# Changing a nanobody against an SCP domain-containing protein

The target, an SCP domain-containing protein from Actinomycetota: MVLTAPQAVALKAPAEYAQQAVTSTNLQRSDNGLRTLADDKCLARAAVRQAKAMAAREEMFHQDIYAVLRKCRLREAGENVAYGFDTGASVVADGWMNSPEHRANILRSSYNRVGIGAVQAADGTWYAAQVFGRR

The starting nanobody, numbered sequentially along its chain: QVQLVESGGGLVQAGGSLRLSCAASGFTNRIIATHWYRQAPGKEREWVAAIRSETGETHYADSVKGRFTISRDNAKNTVYLQMNSLKPEDTAVYYCNVTVWRSPSSVESYWGQGTQVTVSS

Predicted structure:
Amino acid sequence: MVLTAPQAVALKAPAEYAQQAVTSTNLQRSDNGLRTLADDKCLARAAVRQAKAMAAREEMFHQDIYAVLRKCRLREAGENVAYGFDTGASVVADGWMNSPEHRANILRSSYNRVGIGAVQAADGTWYAAQVFGRR
Amino acid sequence: QVQLVESGGGLVQAGGSLRLSCAASGFTNRIIATHWYRQAPGKEREWVAAIRSETGETHYADSVKGRFTISRDNAKNTVYLQMNSLKPEDTAVYYCNVTVWRSPSSVESYWGQGTQVTVSS
């Protein structure tokens, strides 16, 4: 599931981008009557690794989500990826929430954990990964 | 409707053998892998063995290599753990864990209720 956006020209710190995305994810879930997701360190590390890999290769792809499920000791896991959104709020609200399969991950009621990572590639393009789980 | 039922546990003397079964039913999604775990009294659950459904590739914890064999009967949708040369330290509740694809980007795992293995000296 790949999304593209107009060329981003603003630069932001990776941690700020990720925090904005977590906040926006939970806003979307609250707006849809769902409980918020806990920010999970294991999932965040997996998301950062994935964002780094995508940025380095300048390519969108999913990591081995089965490996994430095992490493983070989860009952369920899922992943959204994107590039080309210049803020953590926009990757969620303007990107993932406007794509049916990505939206379904965000709104899956059984998830209770999230981790998000973002990395800016050399050309200024942001790559982001959003990893969900149920512990 | 998904169910995992472990069976084959029991009491056996050291040096003996047991074969555990994990029968899976109700799965509509493609299975990625089946794992065996065990938990002895007062200890954390530890991984024992795994088999990948598509490739048949197997992996084992060092403590059981050469003594335990994991295998799969695709016709019966059942995974076995053949346990030979059993030792008292193999005493534990053995659990089956099955992981499936839910979509190209998501997975889900299931646990059985466990079967007791007791190895007496």
């Amino acid at each position: 599931m790949v999304l593209t956006a107009p060329q981003a020209v603003a630069l932001k710190a990776p941690a700020e981008y990720a925090q904005q995305a977590v906040t926006s994810t939970n806003l979307q879930r609250s707006d849809n009557g769902l409980r918020t997701l806990a920010d999970d360190k294991c999932l965040a590390r997996a998301a950062v690794r994935q964002a780094k890999a995508m940025a380095a290769r300048e390519e969108m792809f999913h990591q081995d989500i089965y490996a994430v499920l095992r490493k983070c000791r989860l009952r369920e896991a899922g992943e959204n990826v994107a590039y080309g959104f210049d803020t953590g709020a926009s990757v969620v609200a303007d990107g993932w929430m406007n794509s049916p399969e990505h939206r379904a991950n965000i709104l899956r009621s059984s998830y209770n954990r999230v981790g998000i990572g973002a990395v800016q590639a050399a050309d200024g393009t942001w790559y982001a990964a959003q990893v969900f789980g149920r512990r | 409707q998904v169910q995992l039922v472990e069976s084959g546990g029991g009491l056996v003397q050291a040096g003996g053998s047991l074969r555990l079964s994990c029968a899976a039913s109700g799965f509509t999604n493609r299975i990625i892998a089946t794992h065996w775990y065990r938990q002895a009294p007062g200890k954390e659950r530890e991984w024992v063995a795994a088999i990948r459904s598509e490739t048949g590739e197997t992996h084992y914890a060092d403590s059981v290599k050469g003594r335990f064999t994991i295998s799969r009967d695709n016709a019966k949708n059942t995974v076995y753990l053949q346990m030979n040369s059993l030792k008292p330290e193999d005493t534990a509740v053995y659990y089956c864990n099955v992981t499936v694809w839910r979509s190209p980007s998501s997975v889900e795992s299931y646990w059985g209720q466990g079967t007791q293995v007791t190895v007496s000296s």

All structures and binding effects here are computed, not measured.

## Around target Glu76 and Leu69

Binder Arg102 forms a salt bridge with target Glu76 and touches target Arg108 and Tyr111. Binder Glu108 also meets Glu76, while Asn29 has no steady contact. How do N29R, R102L and E108R affect recognition?

Predicted recognition looks essentially the same, so the starting design remains the reference, the best design so far. Binder Leu102 gives up the salt bridge to Glu76 and binder Arg108 makes one, so the effects may cancel.

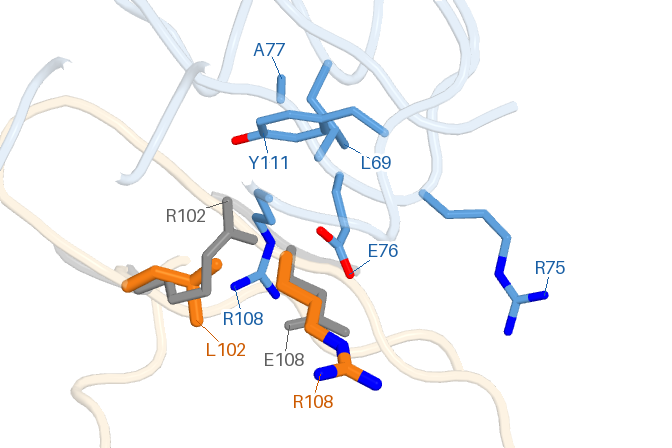
E108R and R102L near target Glu76, Arg108 and Tyr111, with old side chains gray, new ones orange and target residues blue. Dashes in these pictures mark polar contacts in a single prediction; some don't hold up in repeat predictions, and the text doesn't count them.

Binder Thr99 rests against target Tyr66 and Leu69, Glu108 against Glu76, and Ser109 against Leu69 and the Arg75 backbone. Should T99G, E108R and S109A be avoided?

Not necessarily; the set is predicted to be neutral, and is not kept. Ala109 preserves serine's contacts. Binder Arg108 pairs with Glu76, perhaps offsetting the packing Gly99 loses.

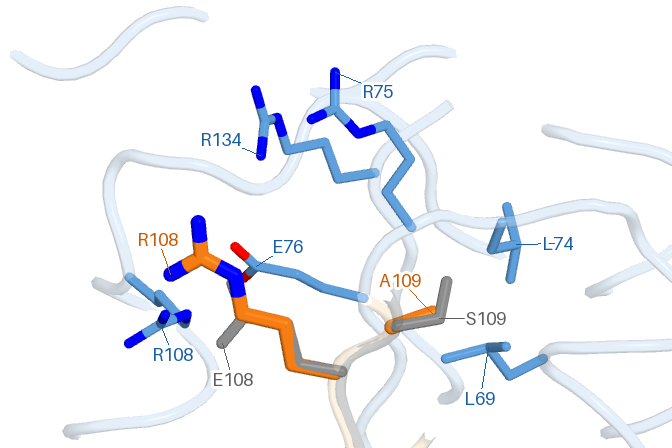
E108R and S109A beside target Leu69, Arg75 and Glu76.

## The target's Tyr66 helix and Arg75–Glu79 strand

Binder Ile32 touches target Tyr66, Ser105 meets His62 and Glu79, Glu108 meets Glu76, and Ser109 meets Leu69 and Arg75. Is complex formation favoured or disfavoured by I32L, S105D, E108S and S109N?

Strongly disfavoured, in the prediction. No reliable binding position emerges, so repulsion between binder Asp105 and target Glu79 is only a guess.

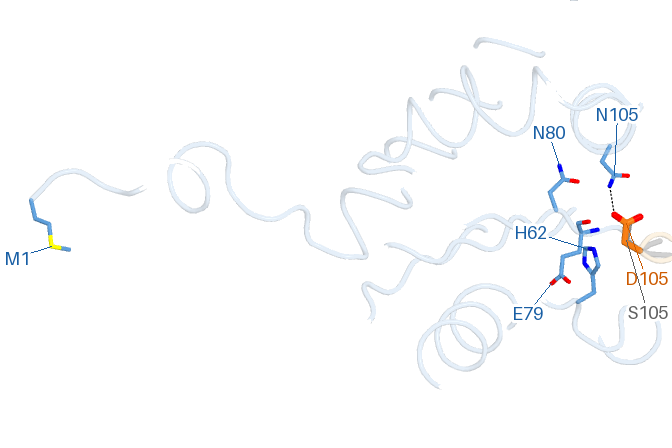
S105D near target His62, Glu79 and Asn105.

Binder Ile32 and Thr99 lie against target Tyr66, which Arg52 grazes, while Ser106 brushes the target around Gly78. Do I32L, R52K, T99G and S106N reduce binding?

Yes, they reduce predicted binding. Leu32 and the Gly99 backbone still reach Tyr66, and Asn106 meets Gly78 and hydrogen-bonds to target Tyr111. However, binder Trp101 and Val107 lose packing against target Ile65 and Ala77 respectively, which may outweigh those gains.

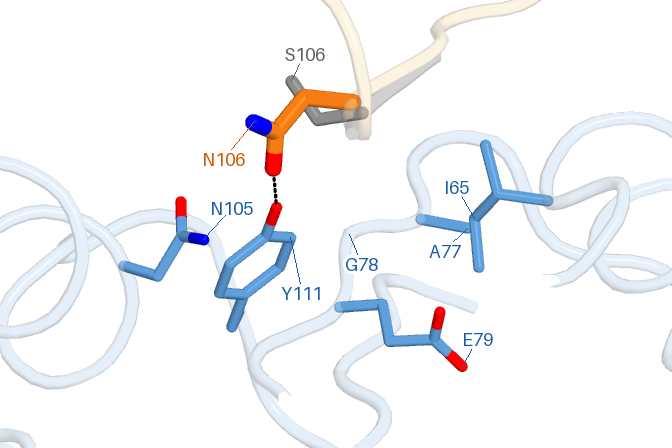
S106N near target Gly78 and Tyr111.

Binder Ser105 and Ser109 pair backbone to backbone with target Glu79 and Arg75, and touch His62 and Leu69. Would you expect S105G and S109T to loosen the hold?

Yes, the modelled hold loosens. Both backbone pairings survive, but Gly105 leaves His62, Thr109 trades Leu69 for closer contact with Arg75, and binder Val107 loses Tyr66. Thinner packing against the helix may be responsible.

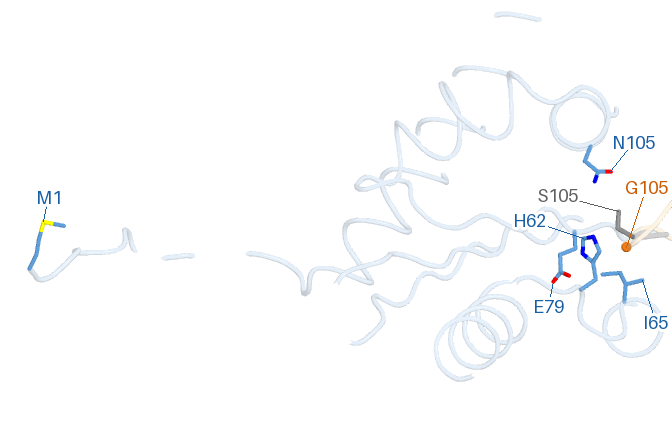
S105G near target His62 and Glu79.

Binder Arg52 grazes target Tyr66, Thr99 and Ser109 share Leu69, and Arg102 pairs with Glu76 close to target Arg108. What do R52M, T99G, R102L and S109A do to recognition?

Predicted recognition improves, and all four changes enter the reference. Met52, Gly99 and Leu102 make little or no contact, and Ala109 keeps serine's partners. Binder Glu108 gains a salt bridge to target Arg134, and binder Ser105 a hydrogen bond to target Asn105. These bonds, and removing a positive charge near target Arg108, may help, but no change is isolated.

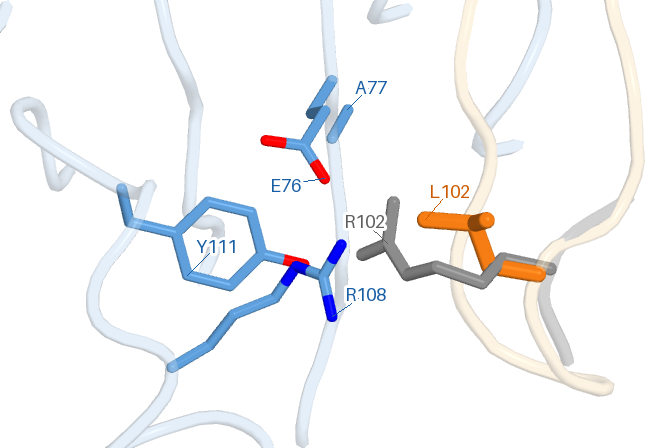
R102L near target Glu76, Arg108 and Tyr111.

Binder Gly99 now skims target Tyr66, Ser105 engages target His62, Glu79 and Asn105, and Ser106 brushes the strand. Should G99Y, S105K and S106F be avoided?

As a set, yes: predicted binding drops sharply. The binder cannot be placed with confidence, possibly because bulky side chains crowd sites that held small ones.

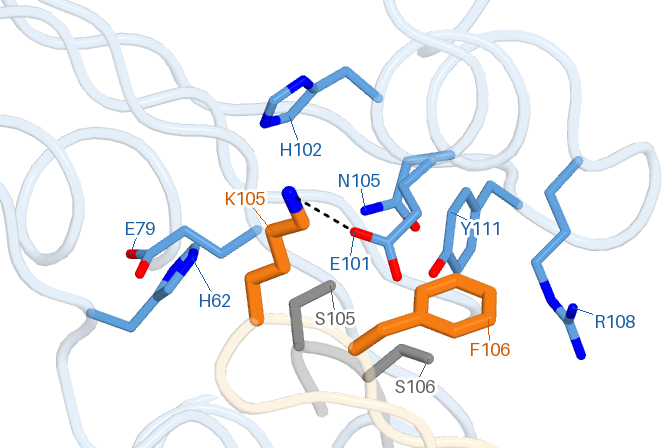
S105K and S106F near target His62, Glu79 and Tyr111.

Binder Gly99 only brushes target Tyr66, as Leu102 does target Glu76 and Arg108. Do G99I and L102E favour or disfavour complex formation?

They are predicted to disfavour it strongly. Yet Ile99 nestles against target Tyr66, Leu69 and Arg70, and Glu102 forms a salt bridge with target Arg108. These attractive contacts do not explain the loss.

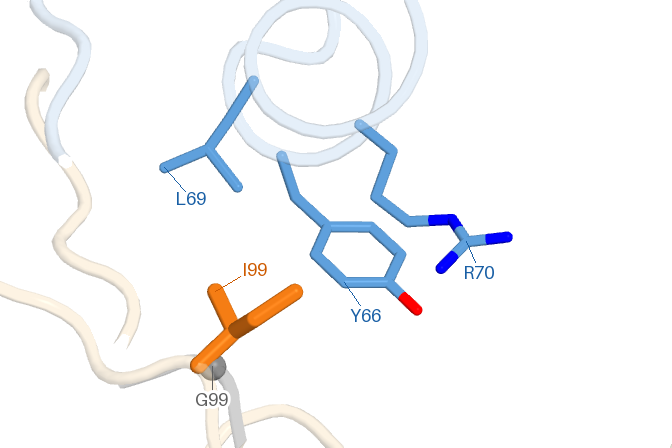
G99I beside target Tyr66, Leu69 and Arg70.

Binder Gly99 lies by target Tyr66, Ser105 and Ala109 pair with the strand, and Glu108 bridges to target Arg134. Do G99R, S105T, E108R and A109G reduce binding?

Yes, computed binding falls steeply. With no dependable complex to inspect, crowding by Arg99 and extra flexibility at Gly109 remain speculation.

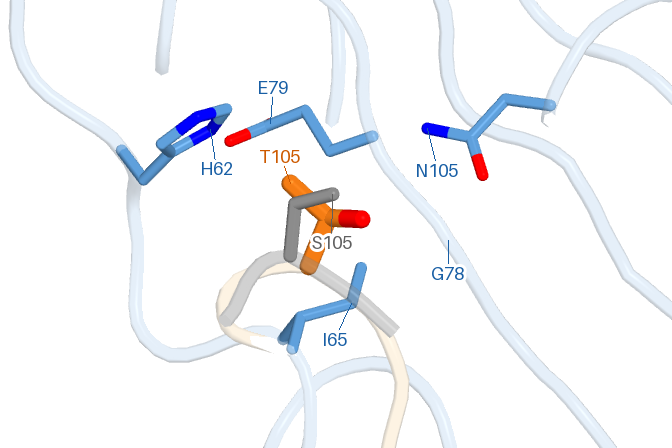
S105T near target His62 and Glu79, with the variant laid onto the earlier design's pose.

## Around target Glu76 and Arg134

Binder Glu108 sits near both target Glu76 and Arg134, while Ser53 has no steady partner. Would you expect S53A and E108R to loosen the hold?

No, the predicted hold is about unchanged, and the reference stays. Ala53 makes no contact. Binder Arg108 forms a salt bridge with Glu76 but approaches target Arg108 and Arg134, so attraction and repulsion probably balance.

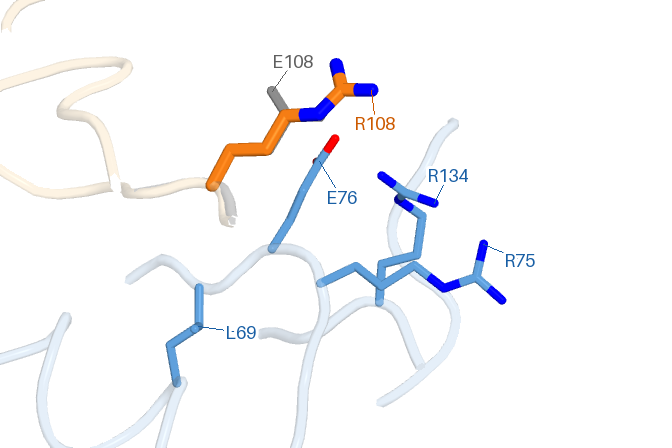
E108R near target Glu76 and Arg134.

Binder Val100, like Ser53, has no lasting target contact, and Glu108 still bridges to target Arg134. How does recognition respond to S53A, V100S and E108R?

Modelled recognition improves, and all three changes join the reference. Binder Arg108 again pairs with Glu76, while Ser105 loses target His62. Only V100S distinguishes this step from the previous one, so it earns the credit in this combination. Ser100 has no steady target contact, suggesting an indirect effect, perhaps on the shape of the CDR3 loop.

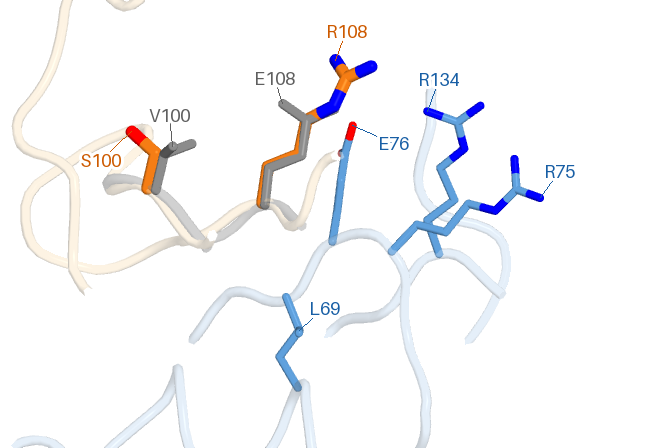
E108R and V100S, with target Arg75, Glu76 and Arg134.

## The helix face and the ends of the strand

Binder Ile32 leans on target Tyr66, which Gly99 scarcely reaches. Should I32F and G99E be avoided?

Together, yes: expected binding drops greatly. No trustworthy arrangement emerges; the larger side chains may compete for room around Tyr66.

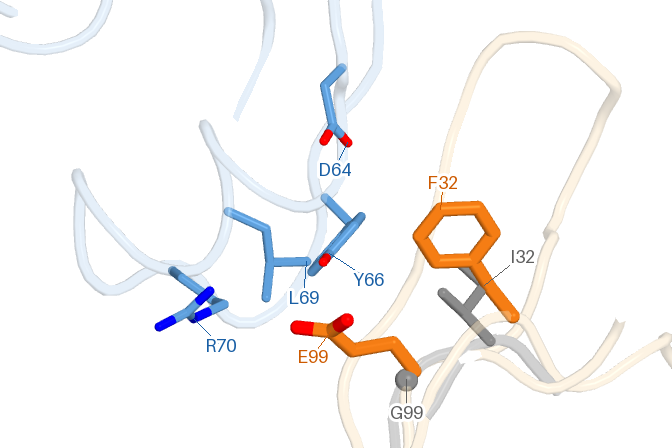
I32F and G99E near target Tyr66, Leu69 and Arg70.

Binder Ile31, Ser103 and Pro104 lack steady contacts, and Gly99 grazes target Tyr66. Is complex formation favoured or disfavoured by I31P, G99T, S103T and P104E?

Heavily disfavoured, as modelled. Thr99 regains packing against Tyr66 and Leu69, but binder Val107 loses Tyr66. Proline restricts the backbone, so adding one and removing another may reshape the loops.

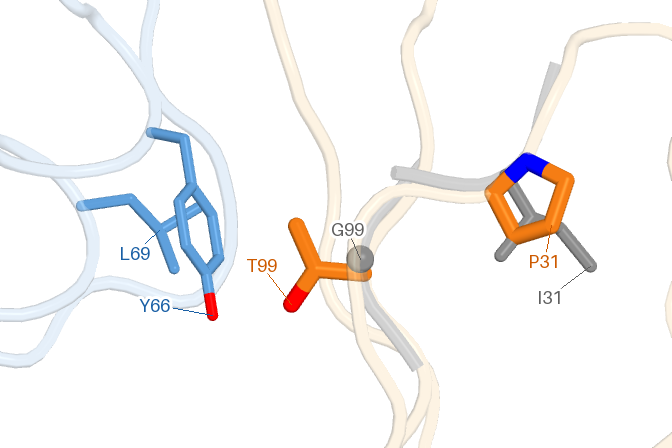
G99T and I31P, with target Tyr66 and Leu69.

Binder His35 hydrogen-bonds to target Tyr66 and touches Arg70, Gly99 skims Tyr66, and Ser105 bonds to target Glu79 and Asn105. Do H35S, G99E and S105Q reduce binding?

Yes, predicted binding is much reduced. Glu99 bonds to Tyr66 and Arg70, and Gln105 reaches target His62, but Ser35 makes no contact. Binder Ala33 and Ala109 also lose their helix packing, and binder Arg108 its salt bridge. These losses plausibly outweigh the gains.

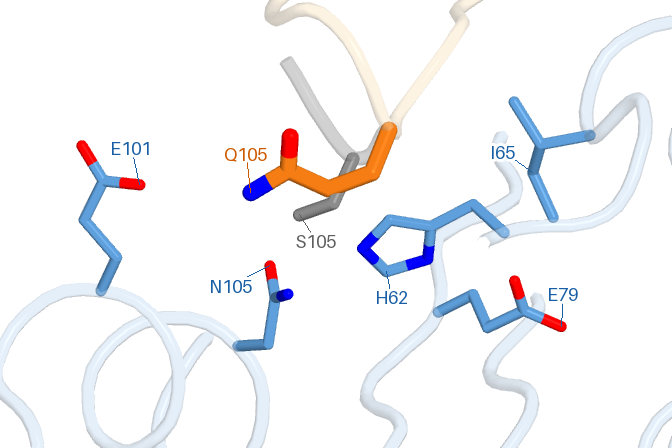
S105Q near target His62, Glu79 and Asn105.

Binder Ala109 touches target Leu69 and pairs with the Arg75 backbone, while Ser103 has no steady partner. Would you expect S103T and A109Q to loosen the hold?

No, the predicted hold tightens, and both changes are kept. Gln109 retains alanine's contacts, lies along Arg75 and hydrogen-bonds to the backbone of target Leu74. Its longer polar side chain is the likelier cause, since Thr103 makes no contact, but neither is tested alone.

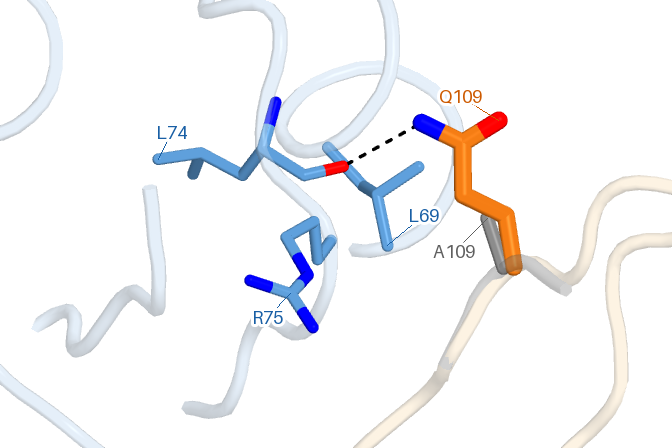
A109Q beside target Leu69, Leu74 and Arg75.

## The whole interface

The best design carries R52M, S53A, T99G, V100S, R102L, S103T, E108R and S109Q. It is predicted to bind far better than the start, with a confidently modelled interface.

Its sequence: QVQLVESGGGLVQAGGSLRLSCAASGFTNRIIATHWYRQAPGKEREWVAAIMAETGETHYADSVKGRFTISRDNAKNTVYLQMNSLKPEDTAVYYCNVGSWLTPSSVRQYWGQGTQVTVSS

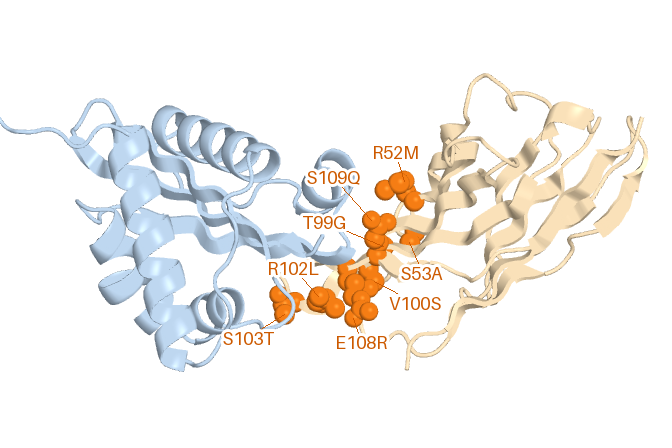
The final complex, with the target pale blue, the binder pale orange and side chains that differ from the start as orange spheres.

Against the target's helix, the predictions favour nonpolar packing edged with hydrogen bonds. Binder Ile32 and Ala33 cover Tyr66, Trp101 covers Ile65, and Val107 spans Ile65, Tyr66 and Leu69. Binder His35 bonds to Tyr66 and, with Tyr37, to Arg70.

Along the target's strand, they favour backbone pairing through binder positions 105, 107 and 109, with a small serine at 105 and a longer, polar glutamine at 109. Binder position 108 accepts either charge, 102 can do without its salt bridge, and serine at 100 appears to help indirectly.

They argue against replacing binder Gly99 or Ser105, or disturbing Val107's packing. Every such variant fares worse, even when it gains contacts, though each carries several changes that may share the blame.